Engineer: The target is a DUF2691 domain-containing protein from Bacillus, possibly just one domain of it: MIRGMTFEIPNEYGRFLFEILLALKASSFEWMIAGEEGYFIENGELGRELFPENKMVMAGGDLMLYLSPYTCYLIFADLKAFPKGKAADDIRTYKDFLKSDCQIAILIVDSSYTAVYCKDRERTERLYRFCRERFSNAEYIKDENDRNELAVW

The starting binder is a nanobody: QVQLQESGGGLVQPGGSLRLSCAASGDVFYIYDAGWYRQAPGHQRELVAVKLLADREKYTESVKGRFTISRDNARKMVYLQMNSLKPEDTAVYYCNALIRRLVRGDRKKYDYWGQGTQVTVSS

The two are predicted to dock like this:
Amino acid sequence: MIRGMTFEIPNEYGRFLFEILLALKASSFEWMIAGEEGYFIENGELGRELFPENKMVMAGGDLMLYLSPYTCYLIFADLKAFPKGKAADDIRTYKDFLKSDCQIAILIVDSSYTAVYCKDRERTERLYRFCRERFSNAEYIKDENDRNELAVW
Amino acid sequence: QVQLQESGGGLVQPGGSLRLSCAASGDVFYIYDAGWYRQAPGHQRELVAVKLLADREKYTESVKGRFTISRDNARKMVYLQMNSLKPEDTAVYYCNALIRRLVRGDRKKYDYWGQGTQVTVSS
């Protein structure tokens, strides 16, 4: 069965996380942000950290507003979407993901390699069509090809 | 306990090619900025190439178009492909990298240097 997708964002300054969240229609969720390393771009250089705290919870609307004004550079990202009031940590495997209230997991490593797990089929298909057009090497994650690693850190 | 170790040096004729490798070993979480420097006898160590974040690269003028730096965090490796080698490229080549250690709670990045590898370009 389809669990999500992998793709590669450009290893560049950009708004790739914002684009991914927009394609997922992320504003209705509450987001647990863990294990991030990323920076806003200020005057063409790395500026302040995107998420300076070790673990943060943000409403999806606030997250979108926070990311929209500036380009950024992402090295690592670990974001998990929950219904409001249900945010939790310690989702590390696909089994953990399935047993939890978590609806979406976004993982970025090495400034490029991106995995998105999503329980909702319509969101998954929407993101996949977007990634096929916008990013490189978009492929579905299936039961038979999954490494089962849903944490960056 | 992070160490950088260079390899791939040696004797080569003018116009030849060499590929230098730099292996980062020990408690390595991630390699950030990484570079190659060189030092010929009687000269100061000089920058050759640096690989920055966002795939940005810088090269000293005398090697542009001939040398290519790369970084592979999956293997914890930094490389320098050297083509069209000239006698003036003869030097000890040193790897340098800014590394985050695989230590819980340590987000600091530290500079490390390798021991160097000799490159000799001679007829």

Where does it sit?

Analyst: On strands and loops that offer nonpolar surface at the target's Tyr73, Ile75, Phe76 and Trp153, and negative charge at its Glu37, Glu49 and Asp110. All three binder CDR loops take part. Numbering is sequential along each chain, with no antibody scheme. The structures are modeled, so every effect on binding is a prediction, not a measurement.

Engineer: With the starting design as the parent sequence, what do Tyr30→Ala in CDR1 and Leu53→Gly in CDR2 do?

Analyst: The variant is far inferior by the score, with no reliable pose. In the parent, Tyr30 lies against the target's Ile75, Phe76 and Asp110 and hydrogen-bonds to that aspartate, while Leu53 covers the target's Tyr73 and Ile75. Truncating both probably removes too much packing.

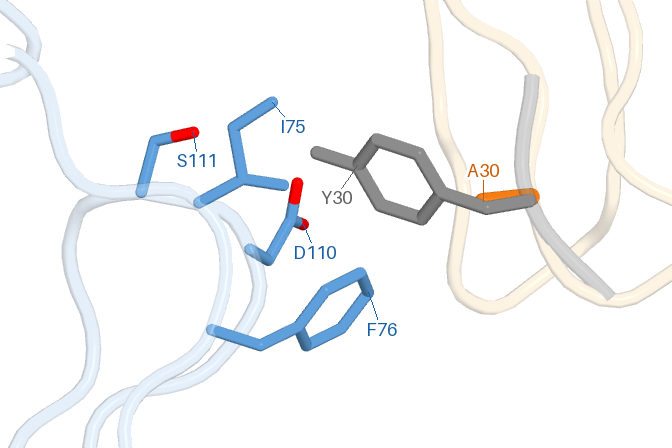
Tyr30→Ala overlaid on the parent's pose near target Ile75, Phe76 and Asp110, with the old side chain gray, the new one orange and target residues blue. Only one of the repeated predictions is pictured each time, with dashes for its possible hydrogen bonds; the text goes by what most predictions agree on, which may be fewer bonds.

Engineer: What about Ala54→Ser and Asp55→Glu in CDR2?

Analyst: By the score this is far inferior, and its placement is uncertain. Ala54 normally nestles against the target's Tyr13 and Tyr73, with a backbone hydrogen bond to Tyr73, and Asp55 touches target Asn11. A hydroxyl between aromatic rings or a longer acid may fit poorly.

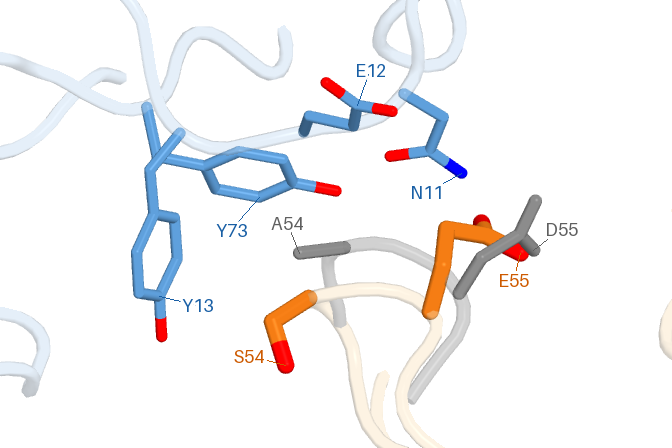
Ala54→Ser and Asp55→Glu overlaid on the parent's pose near target Asn11, Tyr13 and Tyr73.

Engineer: And Val103→Ser with Asp111→Leu in CDR3?

Analyst: The score is about level, so the parent stays. Neither position keeps steady contact with the target before or after, which may explain why such different chemistry is tolerated.

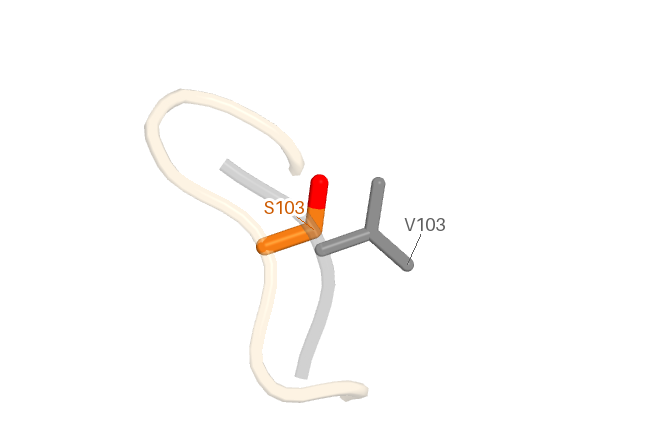
Val103→Ser, with no target residue close enough to draw.

Engineer: How does Phe29→His in CDR1 fare with Ala54→Leu?

Analyst: It scores much like the parent and is not adopted. His29 keeps a ring against the target's Phe76 and Trp153. Leu54 preserves alanine's contacts and also reaches target Glu12, while binder Arg107 meets target Asn54. There is evidently room at binder position 54, but the added contact brings no net benefit.

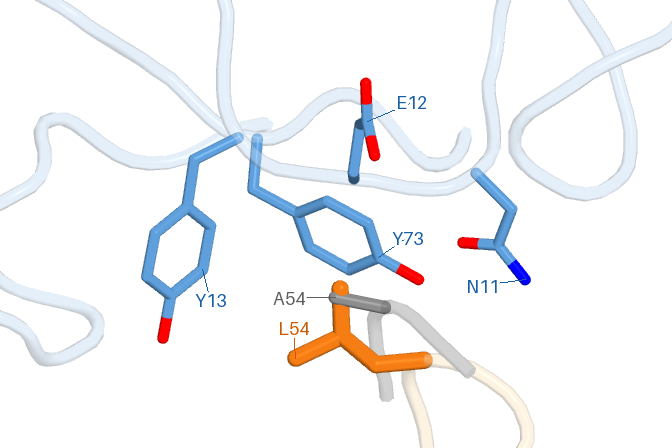
Ala54→Leu near target Glu12, Tyr13 and Tyr73.

Engineer: Suppose we combine Leu53→Val and Asp55→Tyr?

Analyst: That is far inferior by the score, without a dependable pose. Valine is shorter and may not span the target's Tyr73 and Ile75 as leucine does, while tyrosine may crowd target Asn11. Either could be responsible.

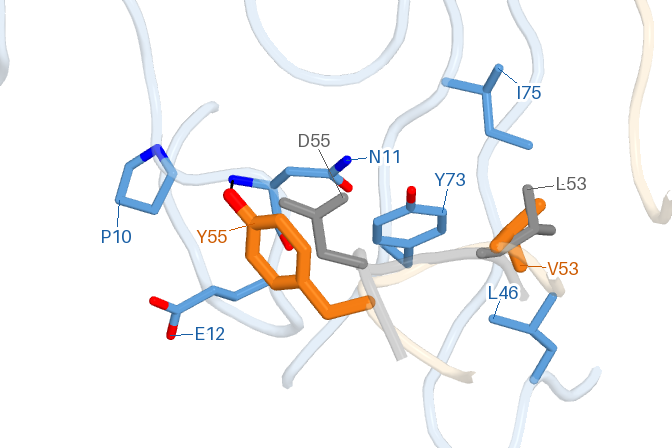
Leu53→Val and Asp55→Tyr near target Asn11, Tyr73 and Ile75.

Engineer: What happens with Tyr32→Ser in CDR1 and Arg100→His in CDR3?

Analyst: The result is far inferior by the score, and the binder has no settled position. Both original residues grip the target's Glu37, Tyr32 by a hydrogen bond and Arg100 by a salt bridge. They also rest on target Ile75 and Trp153, respectively. A short serine and a mostly neutral histidine probably leave that acid poorly partnered.

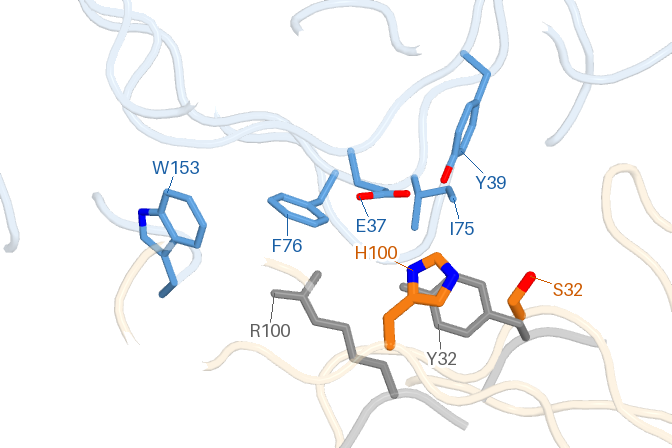
Arg100→His and Tyr32→Ser near target Glu37, Ile75 and Trp153.

Engineer: How about Phe29→Val and Leu53→Met?

Analyst: They leave the score essentially unchanged, and the parent stands. Val29 gives up the target's Phe76 but retains Trp153. Met53, flexible and nonpolar, covers target Tyr73 and Ile75 like leucine, and binder Ala54 now touches target Glu12. Both positions seem to allow some variety.

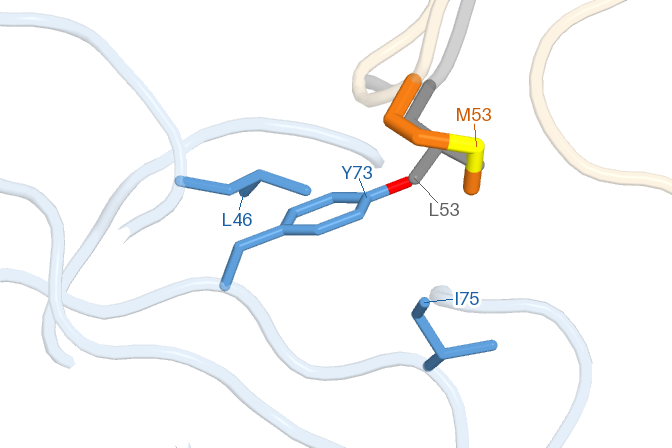
Leu53→Met near target Leu46, Tyr73 and Ile75.

Engineer: And Tyr30→His together with Ala54→Thr?

Analyst: This pair is far inferior by the score. His30 still touches the target's Phe76 and Asp110 but loses Ile75 and the hydrogen bond, perhaps for lack of reach. Thr54 stays against target Tyr73 but loses Tyr13 and the backbone bond. Since leucine fits there, branching near the backbone or polarity is a likelier problem than size.

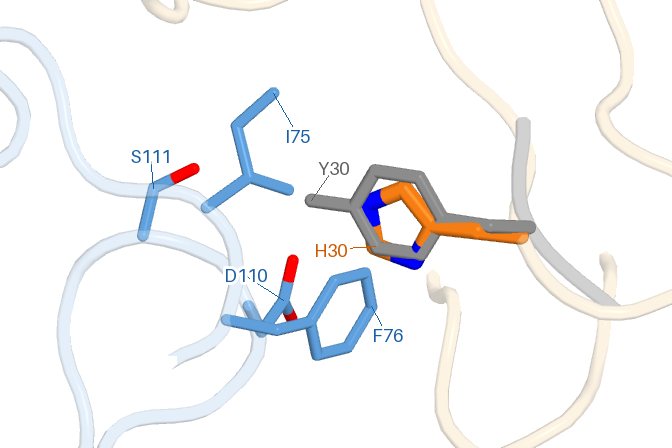
Tyr30→His near target Ile75, Phe76 and Asp110.

Engineer: What do Asp55→Asn and Arg56→Lys in CDR2 give?

Analyst: A variant that is superior by the score and becomes the parent sequence. Asn55 keeps the contact with the target's Asn11 while shedding a negative charge, which may suit this acidic surface. Arg56 has a salt bridge to target Glu45, whereas Lys56 lies against target Tyr13 and hydrogen-bonds to it. The credit cannot be divided between them.

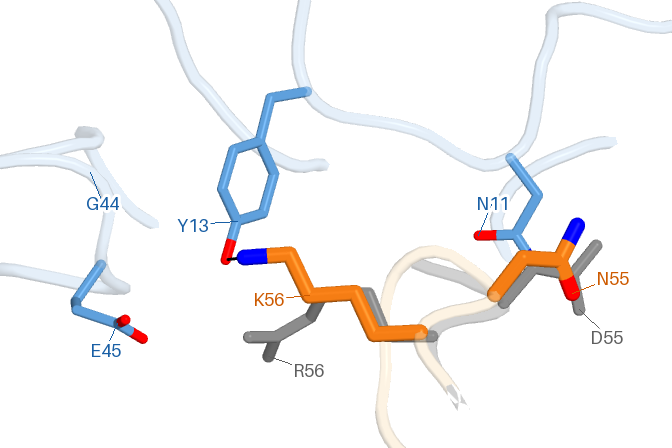
Arg56→Lys and Asp55→Asn near target Asn11, Tyr13 and Glu45.

Engineer: On that parent, what about Tyr32→Arg and Lys56→Arg?

Analyst: By the score, the variant is inferior. Arg32 forms a salt bridge with the target's Glu37 and a hydrogen bond to Tyr39, but abandons Ile75. Binder Tyr30 switches from target Asp110 to Glu37, Arg56 only grazes target Tyr13, and binder Arg104 nears the like-charged target Arg92. The new salt bridge apparently cannot offset all this.

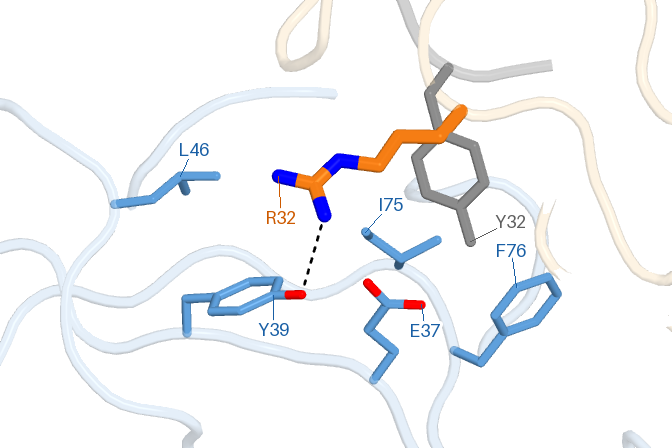
Tyr32→Arg near target Glu37, Tyr39 and Ile75.

Engineer: How do Asn55→Gln and Arg100→Phe compare?

Analyst: They are far inferior by the score. Gln55 still touches the target's Asn11. Phe100 keeps target Trp153, which binder Arg107 now also touches, but cannot form the salt bridge to Glu37. That lost charge pairing is the likelier cause, though it is not isolated.

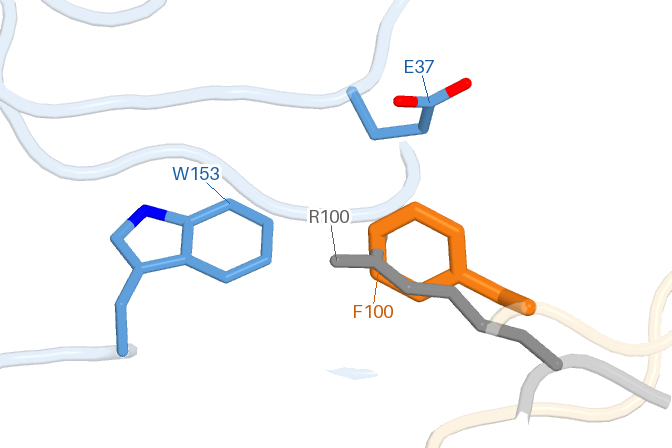
Arg100→Phe near target Glu37 and Trp153.

Engineer: What of Tyr30→Phe with Asn55→Arg?

Analyst: Far inferior by the score, with no trustworthy pose. Phenylalanine lacks the hydroxyl that can hydrogen-bond to the target's Asp110, and arginine may be too long beside target Asn11. Either explanation fits.

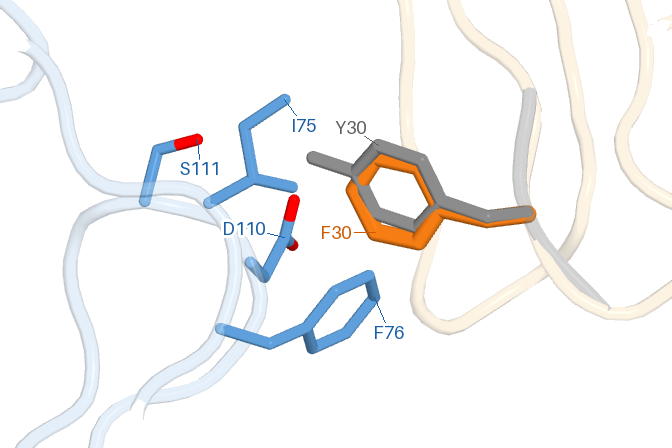
Tyr30→Phe overlaid on the parent's pose near target Ile75, Phe76 and Asp110.

Engineer: And Phe29→Trp with Leu102→Arg in CDR3?

Analyst: This variant is superior by the score, and both changes carry forward. Trp29 meets the same target residues, Phe76 and Trp153, and its larger ring may cover them better. Position 102 has no stable contact either way, though positive charge could help near an acidic target. Binder Arg107 loses its hydrogen bond to the backbone of target Glu36, so the contacts alone do not explain the gain.

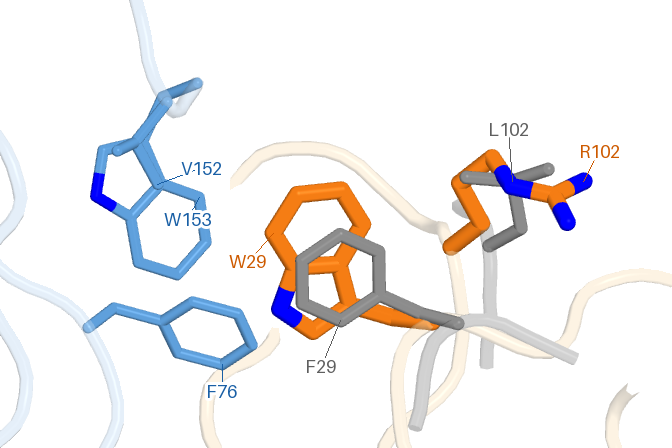
Phe29→Trp and Leu102→Arg, with target Phe76, Val152 and Trp153.

Engineer: What comes of Tyr32→Ser and Arg107→Tyr in CDR3?

Analyst: The score marks it far inferior, and no convincing pose emerges. Serine probably cannot span the target's Glu37 and Ile75, and tyrosine cannot replace Arg107's salt bridge to target Glu49. Ser32 also appears in an earlier poor variant, so it is suspect, but losing Arg107 may matter too.

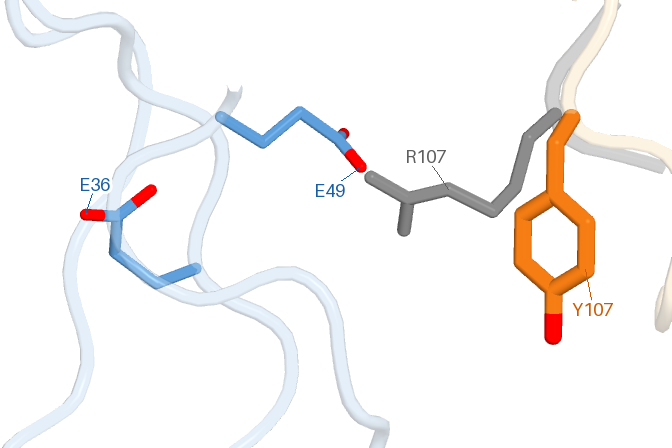
Arg107→Tyr overlaid on the parent's pose near target Glu36 and Glu49.

Engineer: Consider Tyr32→Met and Arg100→Lys.

Analyst: The combination is inferior by the score. Met32 keeps the packing against the target's Glu37 and Ile75 but not the hydrogen bond. Lys100 keeps the Glu37 salt bridge but leaves target Trp153, and binder Asn55 leaves target Asn11. New hydrogen bonds, from binder Tyr30 to target Ser111 and from binder Arg107 to the target backbone at Phe51 and Pro52, apparently do not compensate.

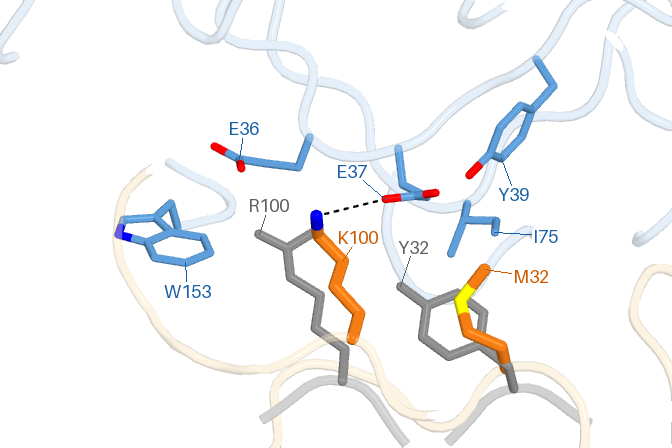
Tyr32→Met and Arg100→Lys near target Glu37, Ile75 and Trp153.

Engineer: What about Gly105→Tyr and Asp106→Ser in CDR3?

Analyst: Superior by the score, making this the new parent sequence. Neither original residue holds the target steadily, nor does Ser106, but Tyr105 reaches target Asn54. Binder Arg104 replaces Arg100 against target Trp153, despite nearing target Arg92. Binder Arg107 regains its bond to the target's Glu36 backbone, while binder Lys109 loses its hydrogen bond to target Tyr39. Added packing, one less acid or a reshaped loop could each contribute.

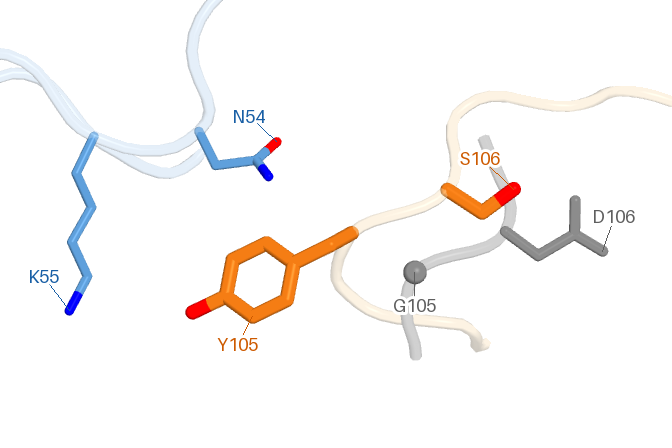
Gly105→Tyr and Asp106→Ser near target Asn54 and Lys55.

Engineer: And Leu53→Tyr with Ala54→Phe?

Analyst: That variant is far inferior by the score. Tyr53 adds the target's Leu46 and takes over the backbone bond to Tyr73, and binder Arg100 returns to target Trp153. But Phe54 and Lys56 both lose target Tyr13, and Asn55 loses target Asn11. The adjacent rings seem to displace CDR2.

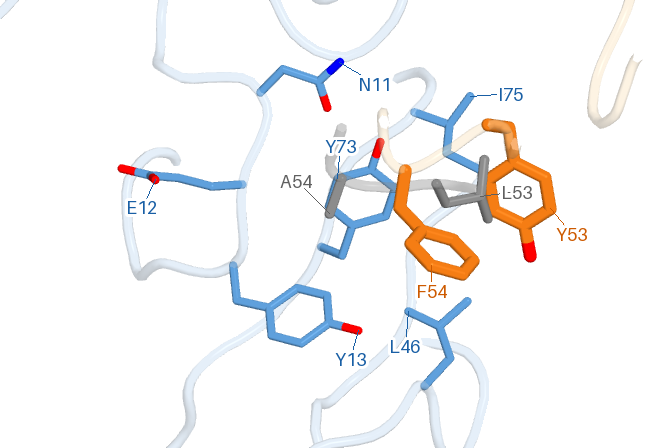
Leu53→Tyr and Ala54→Phe near target Tyr13, Leu46 and Tyr73.

Engineer: Which design is best overall?

Analyst: The one carrying Phe29→Trp, Asp55→Asn, Arg56→Lys, Leu102→Arg, Gly105→Tyr and Asp106→Ser. It is far superior to the start by the score, with a confidently predicted interface in which Trp29 also touches target Val152.

Its sequence is: QVQLQESGGGLVQPGGSLRLSCAASGDVWYIYDAGWYRQAPGHQRELVAVKLLANKEKYTESVKGRFTISRDNARKMVYLQMNSLKPEDTAVYYCNALIRRRVRYSRKKYDYWGQGTQVTVSS

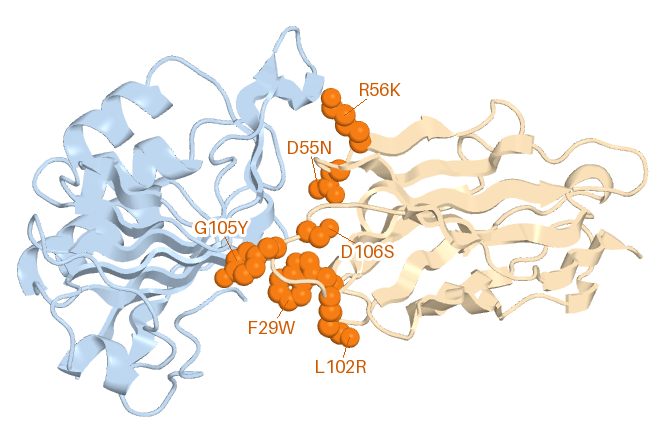
The final complex, with the target pale blue, the binder pale orange and side chains that differ from the start as orange spheres.

Engineer: So what does this target want from a binder?

Analyst: Every variant pairs two changes, so individual preferences are inferences. The predictions favor tyrosines at binder positions 30 and 32, which pack around the target's Ile75 while hydrogen-bonding to its Asp110 and Glu37. Position 29 is more permissive, with tryptophan against target Phe76 and Trp153 in the best design.

In CDR2, they favor leucine or methionine at 53 and alanine or leucine at 54 against target Tyr73, then a compact Asn55 by target Asn11 and Lys56 on target Tyr13. In CDR3, they favor positive side chains, with Arg100 and Lys109 facing target Glu37 and Arg107 facing target Glu49, plus Tyr105 reaching target Asn54.

They disfavor replacing either CDR1 tyrosine, removing the charge at 100, shortening 53, putting serine or threonine at 54, lengthening 55, or placing aromatic rings at both 53 and 54.